The binder covered a largely helical surface of the excisionase from Aeromonas, where hydrophobic side chains lay beside a pair of arginines. All structures and binding effects described here were computed, and none was measured.

Target sequence: MPDAIPLSTYLSTIEITDRDTINKRIQRGIWQLGVHIVNVDGVKERWVNIAEVTKWAMKNSSHAA

Starting minibinder, 85 residues: SVEEFEELVAALRGVIRDIRRANRGPSSREEIEYQIDDLQAALDALVFLVKQIRSELTPEQKRAFRELAREARRLLRELRRKAAA

The two are predicted to dock like this:
């Protein structure tokens, strides 16, 4: 079972219609490239590291940036 | 897992509480925009988990999720309105 899924799969699962939402999370420092969002060699689409996202969410931090 | 569900529920409730407390006083537009993005990310993480483990949740847990999600989305609308003003 992979710890990561394609970003498009994540967005469709949570029913997000604004694709810029993820970019804003990175810009705000809420998520980090290389941690929560990863590039996979040979694949142009970014992937979401579900384990890291869940760990981030469980820390109960409203000031996680 | 169901344990992760309970932790994410508690975490999201904490995020909502912290935002509402912060907004009892003055908040900059930048702070409100950060709160929007943070709250949305926390809600998304819970929504994703629920969709993975729906069959493992009790009716009570599903109801708690729906009520919490409704509250989070209401707060997001409120924050977006405030940021646009």

The binder's second helix supplied most of the contacts, assisted by its first. Each candidate was made from the best design so far, the incumbent, and compared with it. Edits always refer to binder residues.

The first candidate was D44->N + F48->L, both in the second helix. D44 had formed a salt bridge with target R25, while F48 had nestled among target I5, Y10, T13, I14 and I50. The pair was predicted to bind far worse, and no reliable pose emerged. Losing either the charge or the ring could have been responsible.

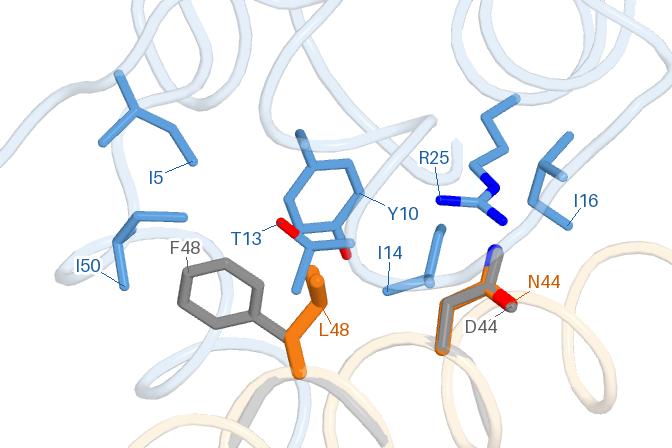
F48->L and D44->N overlaid on the earlier pose, with old side chains gray, new ones orange and target residues, including Y10, I14 and R25, blue. Throughout, dashed lines are the polar contacts of just the one model drawn; the discussion ignores those that don't recur across predictions.

Y34->I + F48->Y changed the same phenylalanine, along with a second-helix tyrosine that had rested on target R28 and I30. These edits were predicted to diminish binding. Y48 kept the phenylalanine's partners, whereas I34 only grazed R28. That suggested a cost at position 34, although burying the new hydroxyl might also have hurt.

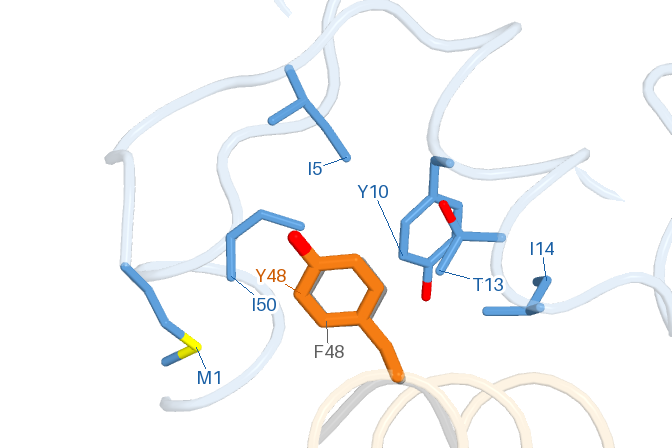
F48->Y among target I5, Y10, T13, I14 and I50.

V47->I enlarged a second-helix residue that had touched target I14. This candidate was predicted to bind better and became the incumbent. I47 reached both I14 and I16 of the target, so its extra carbon probably buried more hydrophobic surface. Elsewhere, binder L43 met target I16 and binder D44 met target T17, while binder A11 left target N60.

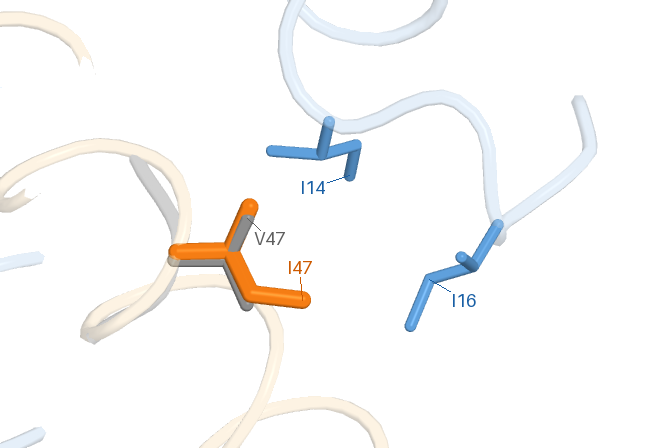
V47->I beside target I14 and I16.

D44->T + K51->Y replaced two charged residues of the second helix. D44 had paired with target R25 and hydrogen-bonded to T17; K51 had paired with target E15 and bonded to the backbone of T13. Predicted binding was far worse, with no dependable pose. Removing both salt bridges was a plausible cause.

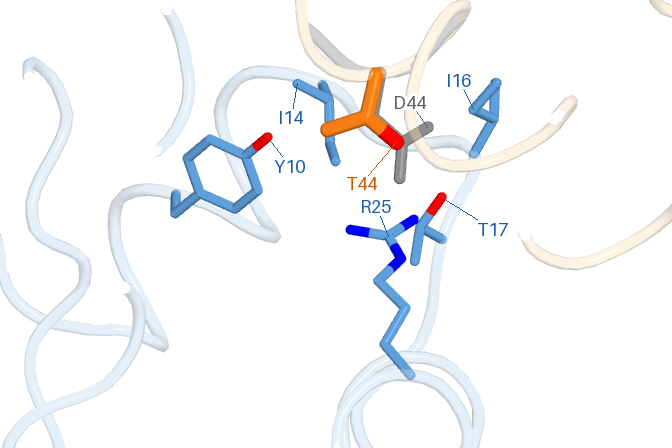
D44->T overlaid on the earlier pose near target I14, T17 and R25.

In D38->W + L43->T, also on the second helix, the aspartate had skimmed target I30, W56 and N60, and the leucine had leaned on target I16. The candidate was predicted to bind about equally well and was not kept. W38 lay against target I30, W56, H63 and A64, but T43 had no lasting partner. Binder A11 gained target M58, and binder D44 lost its packing against target T17. Gains and losses may have cancelled.

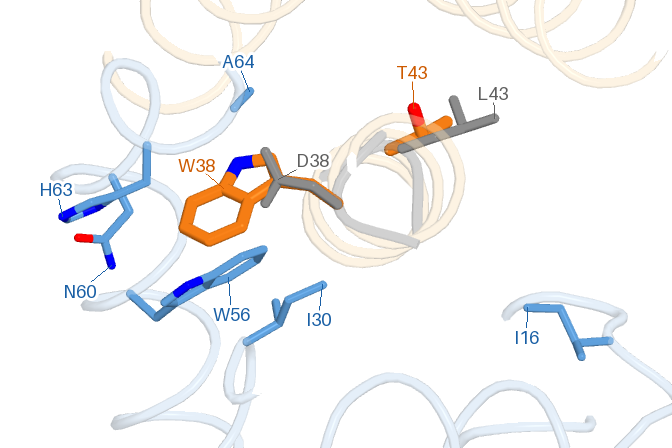
D38->W and L43->T with target I16, I30, W56 and H63.

L8->N + K51->Y altered a first-helix leucine that had covered target A57 and M58, and the lysine that had engaged target T13 and E15. The combination was predicted to diminish binding greatly, and its placement was uncertain. Both candidates containing Y51 had now fared badly, but making position 8 polar offered another explanation.

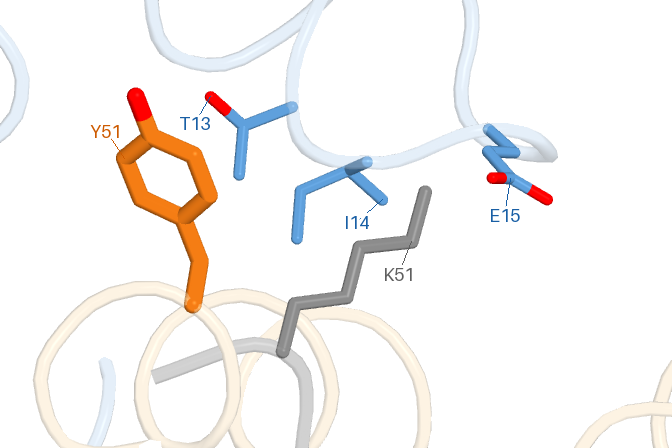
K51->Y beside target T13, I14 and E15.

E30->Y + A41->L enlarged two second-helix residues. E30 had only brushed target R28, whereas A41 had sat against target R25 and W56. The design was predicted to bind far worse and could not be placed reliably. Leucine may have overfilled a space suited to a methyl group.

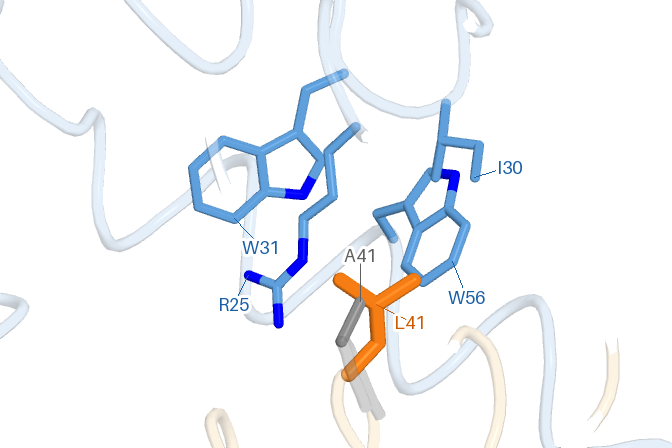
A41->L with target R25, I30, W31 and W56.

Y34->M, made alone, removed the ring that had lain on target R28 and I30. It was predicted to diminish binding. M34 retained only I30, which binder D37 now also touched. Since isoleucine had likewise lost most contact with target R28, a flat ring seemed the better partner for the arginine's planar end.

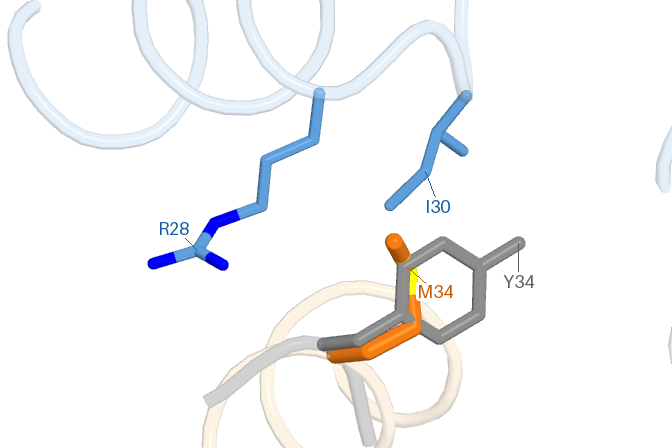
Y34->M beside target R28 and I30.

L8->W + A41->F put aromatic rings where leucine had met target A57 and M58 and alanine had met target R25 and W56. Binding was predicted to be far worse, and no trustworthy pose resulted. Crowding at position 41 would account for both the leucine and phenylalanine candidates, though neither isolated it.

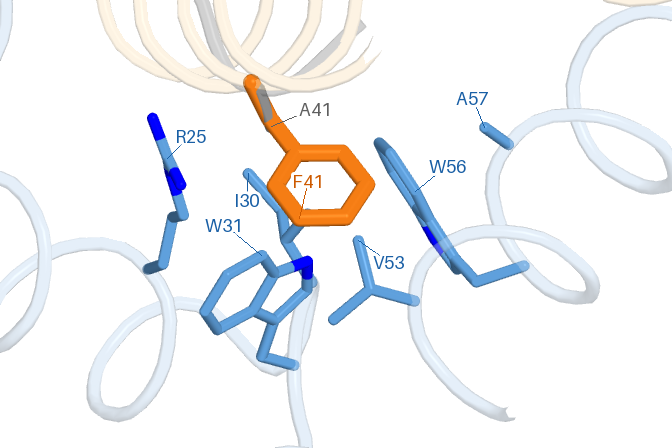
A41->F overlaid on the earlier pose near target R25, W31 and W56.

L12->D + E33->S changed a first-helix leucine with no consistent target contact and a second-helix glutamate that had formed a salt bridge with target R28. This candidate was predicted to bind worse. S33 hydrogen-bonded to R28, perhaps a weaker substitute for the charge pair. D12 still had no target partner, but might have disturbed the binder's own fold.

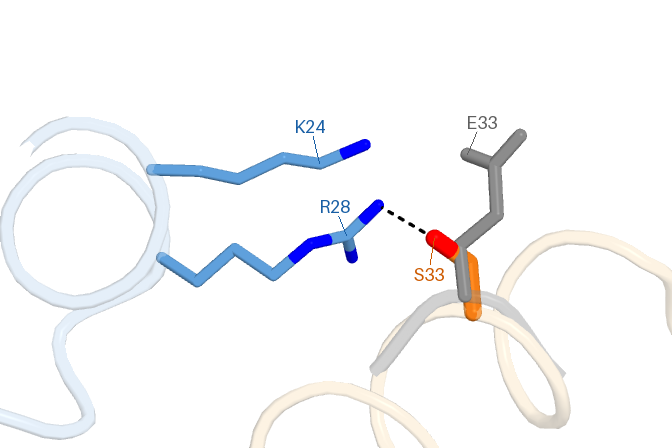
E33->S near target K24 and R28.

Q40->T + R73->F spanned the second and third helices. Q40 had hydrogen-bonded to target T17, and R73 had scarcely reached target I16. Together the edits were predicted to diminish binding. F73 settled against I16, but T40 only grazed target T17, T21 and R25, probably being too short to preserve the bond.

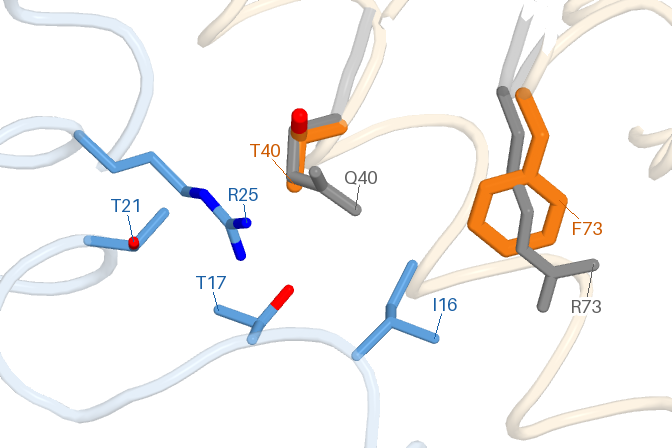
Q40->T and R73->F with target I16, T17, T21 and R25.

E4->Q + Q40->V replaced a first-helix glutamate that had rested on target M58, and again the glutamine bonded to target T17. The result was predicted to bind far worse, with no settled pose. Valine's side chain could not hydrogen-bond, but the earlier contacts did not explain so large a drop.

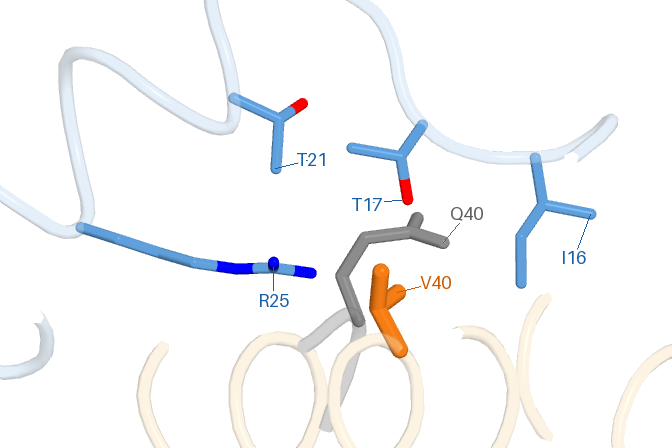
Q40->V near target I16, T17, T21 and R25.

D18->R + A42->H involved two marginal contacts: first-helix D18 with target H63, and second-helix A42 with target W56. The pair was predicted to boost binding, and both edits joined I47 in the incumbent. H42 lay against target W56 and A57 and hydrogen-bonded to N60, while R18 found no regular partner. A ring offering both packing and a polar bond was a plausible reason, though neither edit was tried alone.

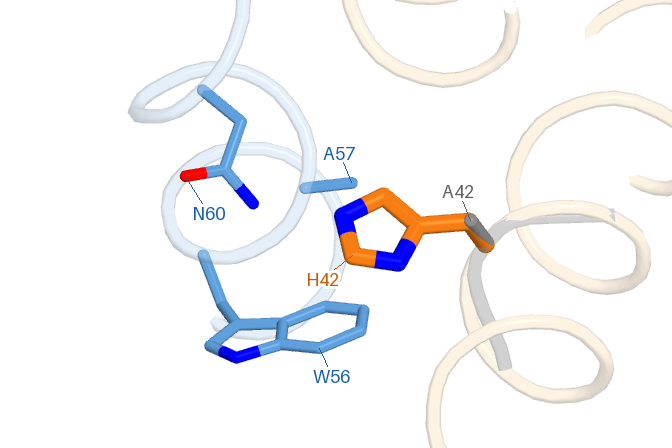
A42->H beside target W56, A57 and N60.

F48->A removed the ring seated among target I5, Y10, T13, I14 and I50. This single edit was predicted to diminish binding sharply. A48 merely brushed Y10 and I14, presumably leaving the hydrophobic patch unfilled.

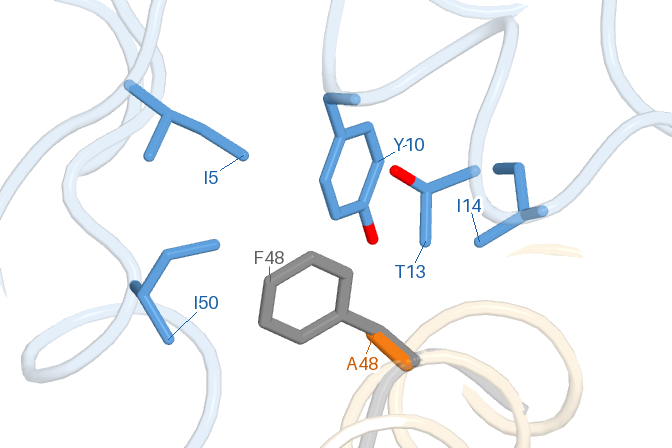
F48->A among target I5, Y10, T13, I14 and I50.

D37->E + F48->A repeated that truncation and lengthened a second-helix aspartate that had formed a salt bridge with target R28. It too was predicted to bind far worse. E37 touched target K24 and R28 without the bridge, and A48 hardly reached target Y10 and T13. Binder E4 and Y34 lost target M58 and R28, respectively. The missing ring could have sufficed, leaving the effect of E37 unclear.

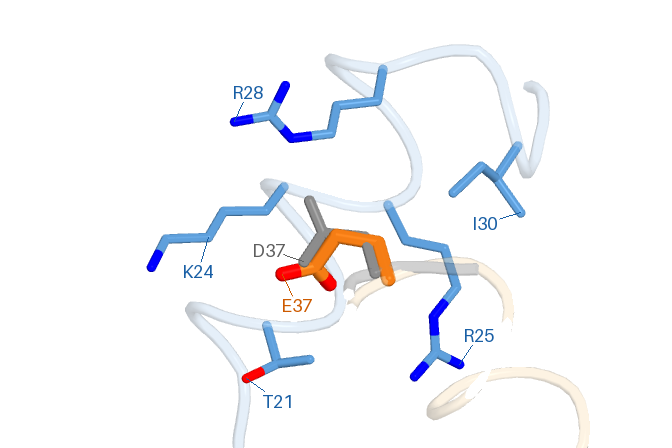
D37->E with target K24, R25 and R28.

E4->S + E7->G trimmed two first-helix glutamates, both of which had leaned on target M58. The candidate was predicted to bind better and became the incumbent. S4 only skimmed M58, as did G7, which also brushed target S61, so the contacts did not explain the gain.

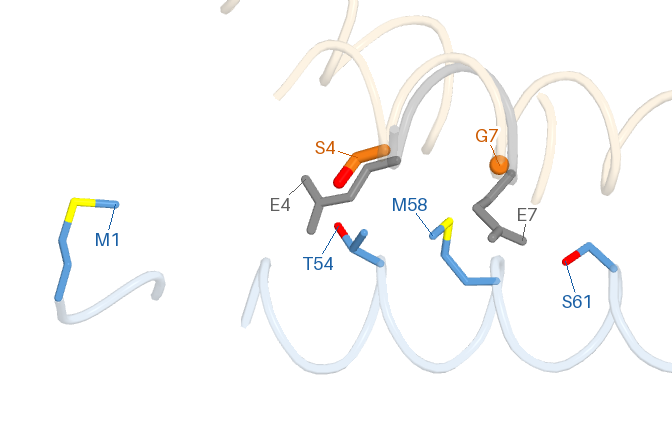
E4->S and E7->G near target T54, M58 and S61.

The best design overall carried E4->S + E7->G + D18->R + A42->H + V47->I. It was predicted to bind far better than the starting design, with a confidently modelled interface.

Its sequence: SVESFEGLVAALRGVIRRIRRANRGPSSREEIEYQIDDLQAHLDALIFLVKQIRSELTPEQKRAFRELAREARRLLRELRRKAAA

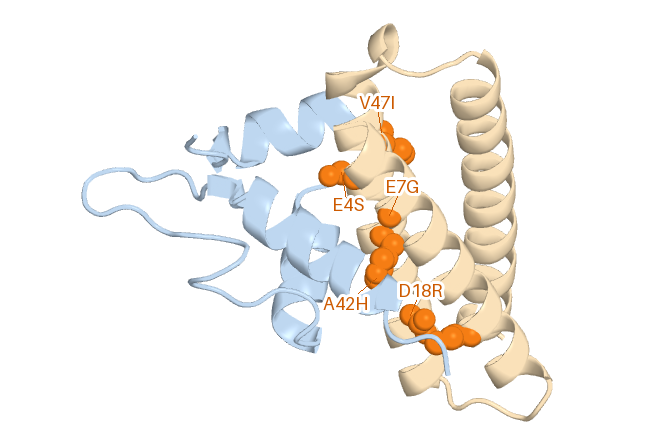
The whole final complex, with the target pale blue, the binder pale orange and side chains that differ from the start as orange spheres.

The predictions favored a binder whose second helix matched both the hydrophobic and the charged parts of this surface. Single edits gave the clearest support to phenylalanine at 48 for the patch around target Y10, isoleucine at 47 for target I14 and I16, and tyrosine at 34 for target R28 and I30.

Paired edits argued more tentatively for acids at binder positions 33 and 44 facing target R28 and R25, lysine at 51 facing target E15, and glutamine at 40 reaching target T17. The best design also kept binder D37 on target R28 and binder L8 on target A57 and M58. Beside target W56, it held a small alanine at 41 and a histidine at 42. The changes to avoid, by these predictions, were removing the rings at 34 or 48 and, less certainly, enlarging 41 or giving up the salt bridges.